# Mutating a minibinder against a dinitrogenase cofactor biosynthesis protein

The target is a dinitrogenase iron-molybdenum cofactor biosynthesis domain-containing protein from Syntrophomonadaceae.

Target sequence: MLIAIPKEGDMVCAHFGHCEEFTLYDTNAKTLKSVANPGHQPGFLPGFLKELGVELVIAGGMGGRAQDLFATQGIQLIVGISGSIDDVIVRFKKDELVSSGEVCSEHAHAGDCHS

Starting binder: PTRPEREAEERILMRMLNRVTKLVAGFIREEDGMSKAARLKRARRIVRKLRKLRDRARRHGFPDIEDNAKNMMKVARREANQ

Co-folded model of the target and the binder:
């Protein structure tokens, strides 16, 4: 699975669309790659990340419209996450990340948006 | 410009943006098998398309699309230099 994490330096970015870069974490290859943010245009980033093959975004803050656009693209979300990229990856591997965002696509992910 | 004319231009620009976005994403996803010279050549082709998008977006008053094209040029150039 390919995971995108917006970042500033080594830290998860507080606002999804305004980050400097994305860390792309490939859980199968266990590799990391940094990709510069290609833009802050409303609605652009979900489609871009979909073209990269991203299946999950782990982010700090994200507005409801952006969350809806990710759902339209079939990309899972974990929102309300802070800390270093390394710590977030460790917590992800332990299943310790819980979204604090308001909207998940329950039907698309068989999800526990309530957890 | 009239509202219908602006909407028609936006549709043209969005088609161009979608096409170049696929090219940039495809370039980022390709890790193996390409020589440095081939990577530079592909990046130059992508940047040329992005420049055309940027210039058209600026000319027709779509600053968000213009900025997106500029940022994607940086992405493509950074990718070529890896």
């Amino acid at each position: 699975m390919l995971i995108a994490i917006p970042k500033e330096g080594d830290m998860v970015c507080a606002h999804f669309g305004h980050c400097e870069e994305f860390t792309l974490y490939d859980t199968n290859a266990k590799t990391l790659k940094s990709v510069a943010n290609p833009g802050h245009q409303p609605g652009f980033l979900p489609g871009f990340l979909k073209e990269l093959g991203v299946e999950l975004v782990i982010a700090g803050g994200m507005g409801g419209r952006a969350q809806d656009l990710f759902a339209t693209q079939g990309i899972q979300l974990i929102v309300g996450i802070s800390g270093s990229i390394d710590d977030v990856i460790v917590r992800f591997k332990k299943d310790e990340l819980v979204s604090s965002g308001e909207v998940c696509s329950e039907h698309a992910h068989a999800g526990d948006c309530h957890s | 410009p009239t509202r219908p004319e602006r909407e028609a231009e936006e549709r043209i620009l969005m088609r161009m943006l979608n096409r170049v976005t696929k090219l940039v994403a495809g370039f980022i996803r390709e890790e193996d098998g390409m020589s440095k010279a081939a990577r530079l050549k592909r990046a130059r082709r992508i940047v040329r398309k992005l420049r055309k998008l940027r210039d058209r977006a600026r000319r027709h008053g779509f600053p968000d699309i213009e900025d997106n094209a500029k940022n994607m040029m940086k992405v493509a150039r950074r990718e070529a230099n890896q």

All structures and effects on binding described here are computed predictions, not measurements.

## N to W at position 71, Q to D at position 82

What do a bulky ring on the binder's third helix and an acidic final residue do?

Result: A large predicted loss, so the starting design remains the incumbent. Binder N71 rests on target P38, and tryptophan extends to G39. Position 82 gives up its faint contact with target K33 and S34. The ring may be too large for this target loop, though the mutations are not tested apart.

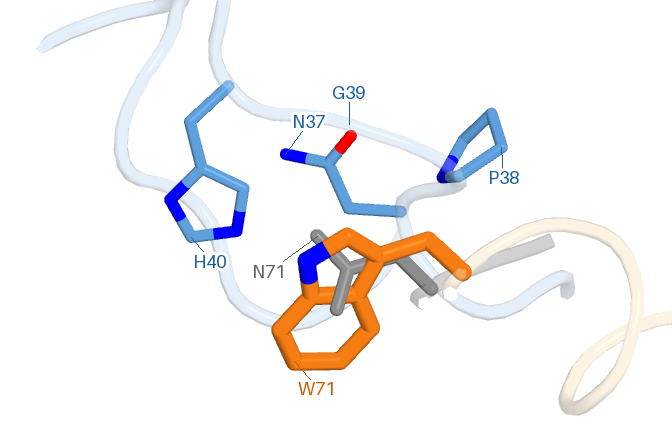
N to W at position 71, with the old side chain gray, the new one orange, and target residues including P38 and G39 blue. Dashes in these pictures mark polar contacts in a single prediction; the discussion ignores those that don't recur across predictions.

## D to N at position 64, I to E at position 65

Does it matter if a negative charge moves one step along helix 3?

Result: Predicted binding is essentially unchanged, and the incumbent stays. Binder N64 settles against target Q41, which aspartate only grazes. Position 65 has no lasting contact with the target in either form.

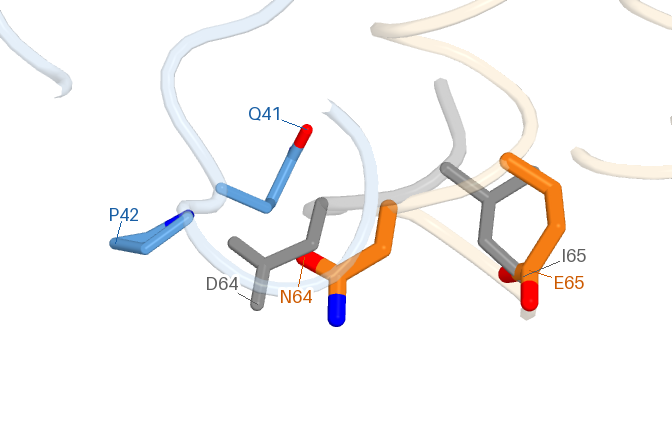
D to N at position 64 and I to E at position 65, with target Q41 and P42.

## R to L at position 29, D to N at position 64

How does the same asparagine fare alongside a leucine on helix 1?

Result: The pair is predicted to destabilize the complex severely and is dropped. Leucine lies against target L52, as arginine does, and binder N64 again meets target Q41. These contacts don't explain the loss, but N64 is tolerated in the previous variant, which casts suspicion on position 29.

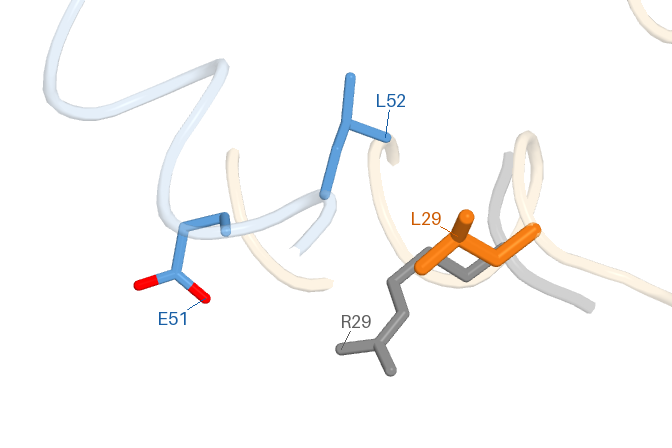
R to L at position 29, with target E51 and L52.

## L to Q at position 17, T to V at position 21

What if helix 1 becomes more polar at one site and less polar a turn later?

Result: A predicted gain, making this variant the incumbent. Binder Q17 keeps leucine's contact with target F44. Like threonine, V21 sits on target F44 and F48, and it also reaches E51. Elsewhere, binder V24 picks up target F48, and binder N71 meets target G39. Valine replaces threonine's hydroxyl with a methyl, which plausibly suits the aromatic rings, although either mutation could be responsible.

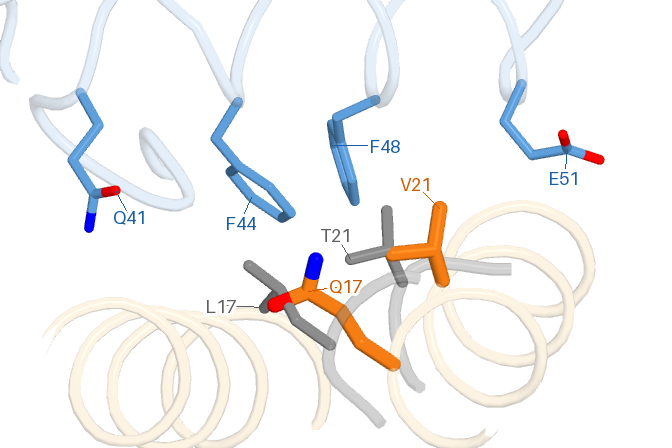
T to V at position 21 and L to Q at position 17, with target F44, F48 and E51.

## R to I at position 29, N to V at position 71

How do branched hydrophobic residues compare with these polar ones?

Result: They are expected to hurt badly and are not kept. In the incumbent, binder R29 and N71 hydrogen-bond to the backbones of target L52 and P38, respectively. Neither new side chain can form such a bond, but the variant cannot be placed reliably on the target, so its contacts are uncertain.

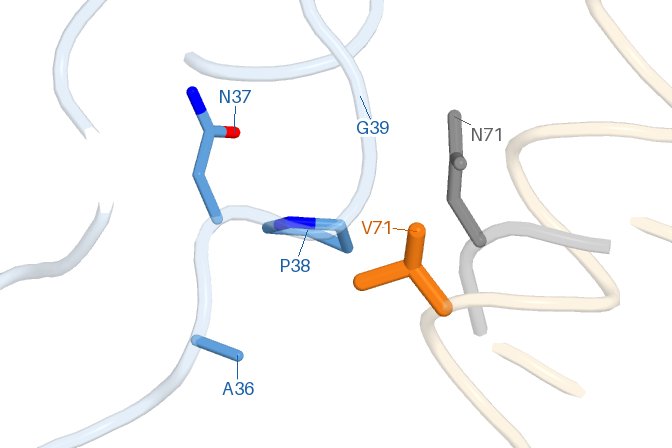
N to V at position 71, with target A36 through G39.

## I to V at position 28, A to V at position 76

What comes of shrinking one hydrophobic side chain and enlarging another?

Result: A predicted tie leaves the incumbent in place. Binder V28 retains the backbone hydrogen bond to target K33 and the contact with L52, but falls short of V35 and F48. Binder R29 gains a bond to the backbone of target E51, while position 76 stays out of the interface.

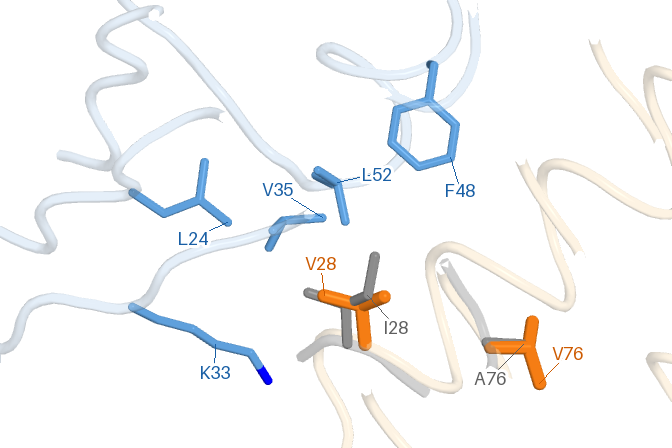
I to V at position 28 and A to V at position 76, with target K33, V35, F48 and L52.

## N to G at position 71

What happens with no side chain here at all?

Result: Glycine is predicted to stabilize the complex and joins the incumbent. Asparagine bonds to the backbone of target P38 and leans on P38 and G39, whereas glycine only skims P38. Binder K74 gains a hydrogen bond to the backbone of target N37, and binder D64 loses its backbone bond to target Q41. Perhaps the extra room lets helix 3 sit more comfortably against the loop, which would also fit the losses in the tryptophan and valine variants.

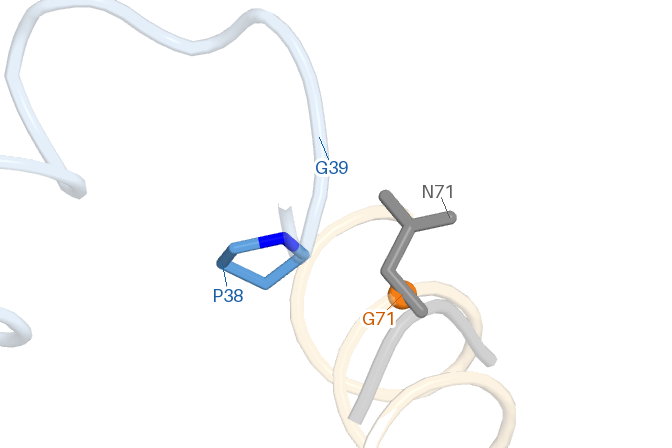
N to G at position 71, with target P38 and G39.

## R to Y at position 29

Can an aromatic ring take the place of this arginine?

Result: The predicted loss is large, so arginine stays. Tyrosine nestles among target L2, L24 and L52, where arginine merely brushes L52, but the salt bridge between binder K22 and target E51 disappears. Added packing apparently cannot make up for disturbing the charged interactions around that glutamate.

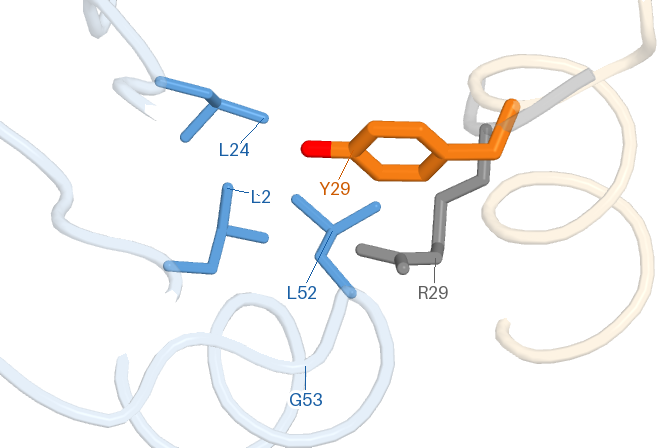
R to Y at position 29, with target L2, L24 and L52.

## E to K at position 79

What does reversing a charge near the end of helix 3 do?

Result: It is expected neither to help nor to hurt, and is not adopted. Binder K79 trades glutamate's salt bridge with target K33 for a hydrogen bond to the backbone of target S34. Binder D32 pairs with K33 instead, possibly compensating, and binder I28 switches from packing against that lysine to a backbone hydrogen bond.

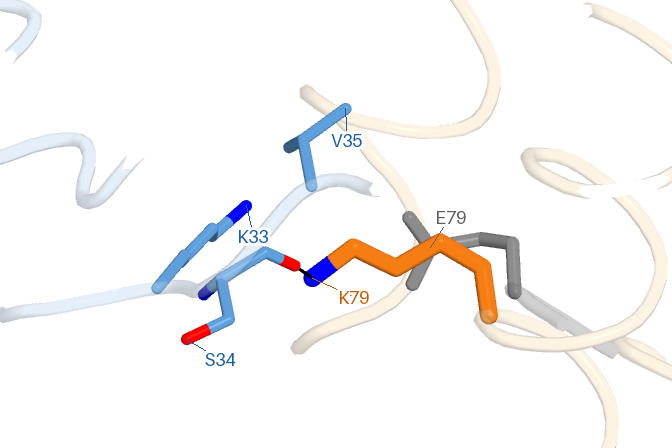
E to K at position 79, with target K33, S34 and V35.

## R to Q at position 78, E to M at position 79

And if both of these neighbours lose their charges?

Result: The pair is expected to help, and both mutations are carried forward. Binder R78 makes only glancing contacts, but Q78 hydrogen-bonds to target E21 and the backbones of S34 and A36, while lying against V35 and A36. Binder M79 gives up the salt bridge to target K33, which binder E31 takes over. Glutamine's amide can both donate and accept hydrogen bonds, a good match for a strand's exposed backbone. That makes it the likelier contributor, though it is not tested alone.

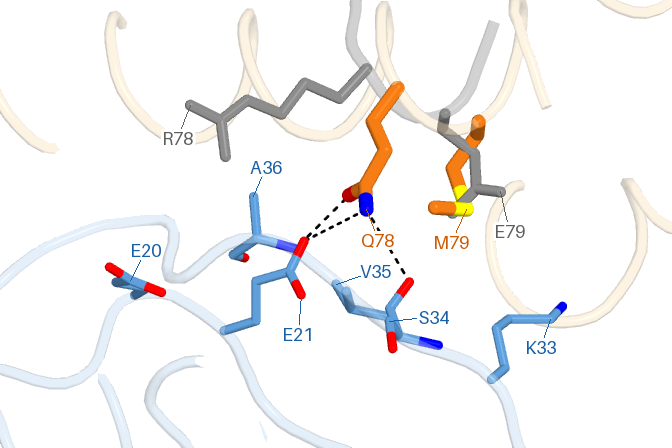
R to Q at position 78 and E to M at position 79, with target E21 and K33 through A36.

## R to E at position 29, E to L at position 31

How does helix 1 respond to one charge reversed and another removed?

Result: This variant is predicted to destabilize the complex and is set aside. Binder R29's hydrogen bond to the backbone of target E51 goes, as does binder E31's salt bridge to target K33. Both replacements hardly reach K33. New bonds from binder K74 and Q82 to the target backbone seem insufficient to compensate.

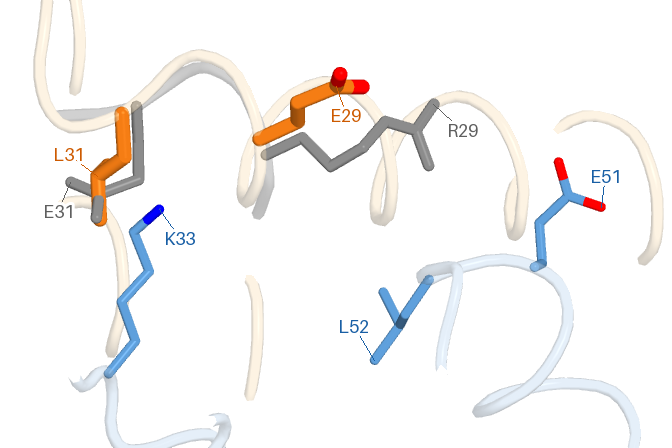
R to E at position 29 and E to L at position 31, with target K33, E51 and L52.

## V to F at position 21, V to I at position 75

What do larger hydrophobic residues do in the middle of the interface?

Result: They bring a steep predicted loss, and both valines stay. Each replacement keeps the old contacts, with binder F21 adding target G47 and binder I75 adding target F48. However, binder K22 loses its salt bridge to target E51. Crowding at either site is a plausible cause.

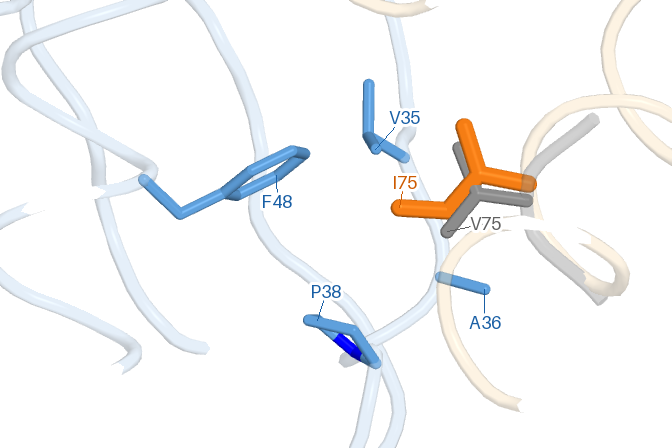
V to I at position 75, with target V35, A36, P38 and F48.

## P to A at position 4, E to A at position 31

What is the effect of an alanine near each end of helix 1?

Result: Predicted stability holds level, so the incumbent is retained. Position 4 has no consistent target contact before or after. Binder A31 cannot keep the salt bridge with target K33, which suggests that this pairing is dispensable.

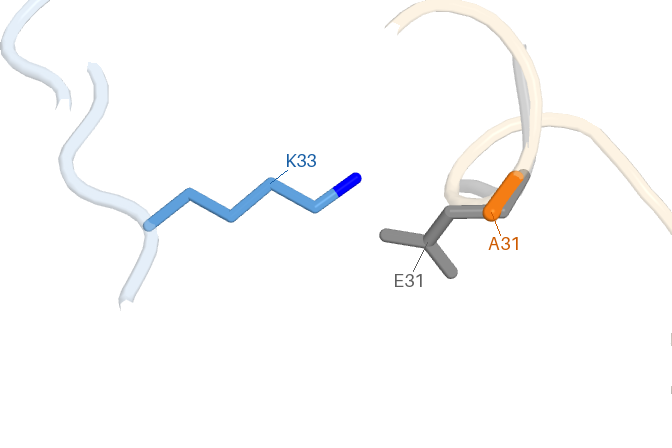
E to A at position 31, with target K33.

## D to S at position 67, N to L at position 68

How do serine and leucine fare opposite the target's loop?

Result: No clear change is predicted, and neither is kept. Position 67 remains marginal. Binder L68 adds target G39 and Q41 to asparagine's contact with F44. Meanwhile, binder Q17 and M72 lose target F44, and binder Q78 stops packing against target A36, so the changes may cancel.

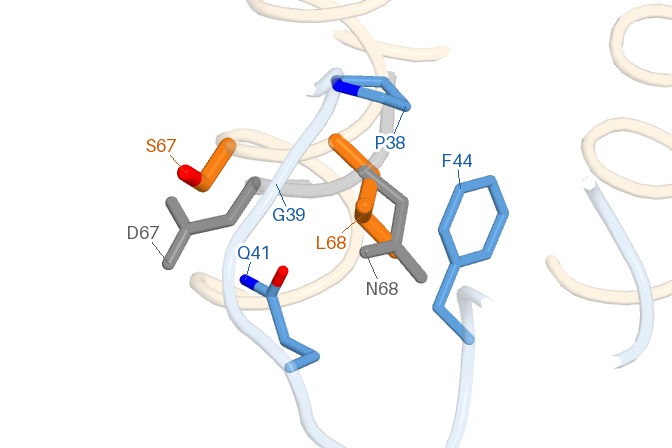
N to L at position 68 and D to S at position 67, with target P38, G39, Q41 and F44.

## I to V at position 28, D to M at position 67

Does valine at position 28 behave differently with a new partner?

Result: Again the prediction is neutral, and the incumbent stands. Binder V28 lets go of target V35 but holds K33 and L52. Methionine, like aspartate, only grazes target P38 and Q41.

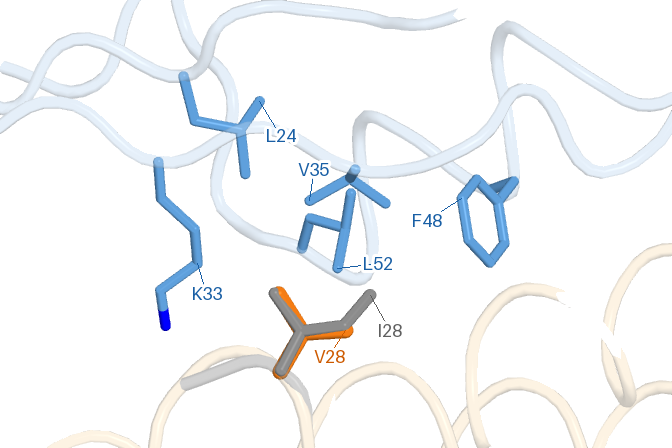
I to V at position 28, with target K33, V35 and L52.

## D to S at position 64, N to T at position 68

What about small hydroxyl-bearing side chains at these sites?

Result: The complex is predicted to be about as stable as before, so nothing is carried forward. Binder S64 preserves the contact with target Q41. Binder T68 stays on target F44 and adds a hydrogen bond to Q41, perhaps worth little because water can offer the same.

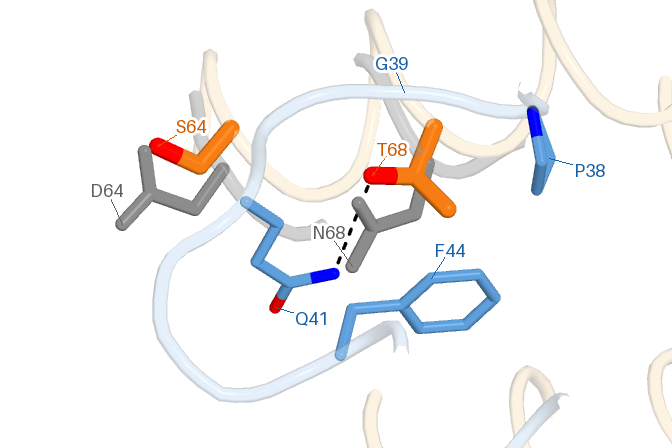
N to T at position 68 and D to S at position 64, with target Q41 and F44.

## I to M at position 28

How does a longer, unbranched side chain compare with isoleucine?

Result: Methionine is expected to hurt considerably, and isoleucine stays. It keeps the backbone bond to target K33 and the contact with L52, but exchanges V35 for L24. Binder K74 also comes off target A36. Since valine loses V35 without a predicted penalty, the likelier issue is methionine's length or flexibility.

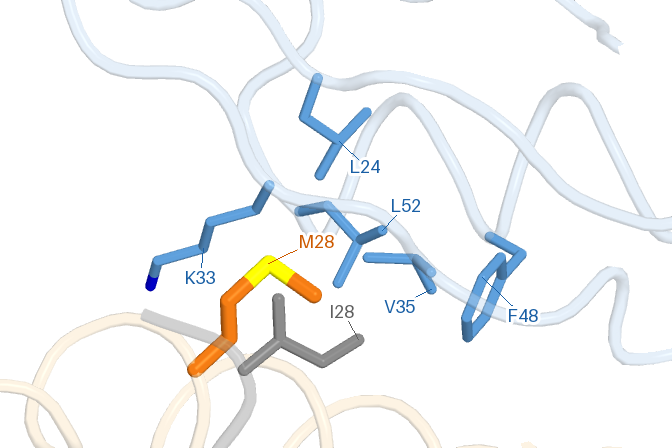
I to M at position 28, with target L24, K33, V35 and L52.

## Q to V at position 78, Q to Y at position 82

What follows when these glutamines give way to more hydrophobic residues?

Result: A predicted loss, leaving the incumbent unchanged. Neither new residue holds on to the target. Binder Q78's hydrogen bonds to target E21, S34 and A36 vanish, and binder V75 loses target V35. Binder Q82 has little contact to begin with, so position 78 probably matters more.

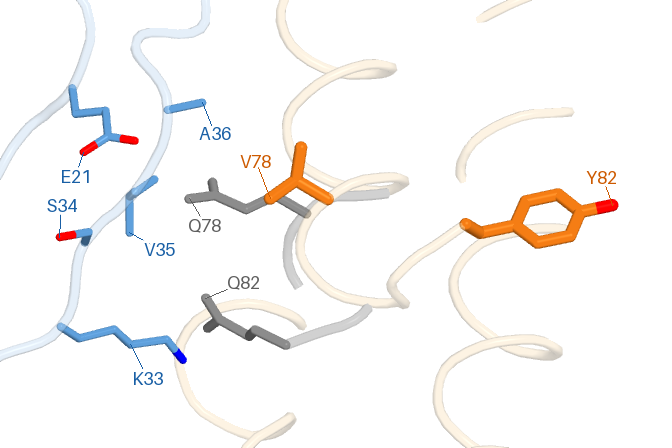
Q to V at position 78 and Q to Y at position 82, with target E21 and K33 through A36.

## The final design

The best design is the variant that introduces Q78 and M79, which also carries Q17, V21 and G71. Its predicted gain over the start is large, and its interface is modelled with confidence.

Final binder: PTRPEREAEERILMRMQNRVVKLVAGFIREEDGMSKAARLKRARRIVRKLRKLRDRARRHGFPDIEDNAKGMMKVARQMANQ

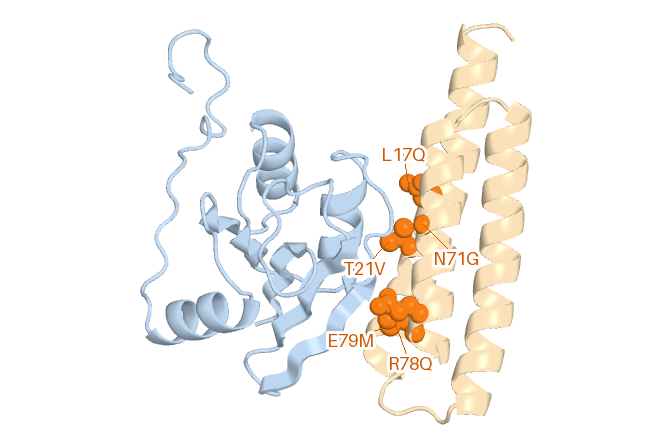
The final complex, with the target pale blue, the binder pale orange, and side chains that differ from the start as orange spheres.

## What this target wants from a binder

The predictions favor closely fitted hydrophobic side chains over target F44, F48, L52 and V35, supplied by binder V21, V24, A25, I28, M72 and V75. Position 28 does best with a compact, branched residue, either isoleucine or valine. Opposite target P38, glycine is preferred at binder position 71.

Around this core, the predictions favor specific polar partners: binder K22 and R29 beside target E51, and a glutamine at position 78 to bond with target E21 and the backbone of S34 and A36. Binder positions 31, 64, 67, 68 and 79 appear more forgiving.

The changes to avoid, by these predictions, are replacing binder R29, putting methionine at 28, and enlarging 21 and 75 together. Hydrophobic residues at 71 or 78 also look unfavorable, though they appear only in paired mutations. Several variants with large predicted losses add contacts, so fit seems to matter more than how much of the target a side chain touches.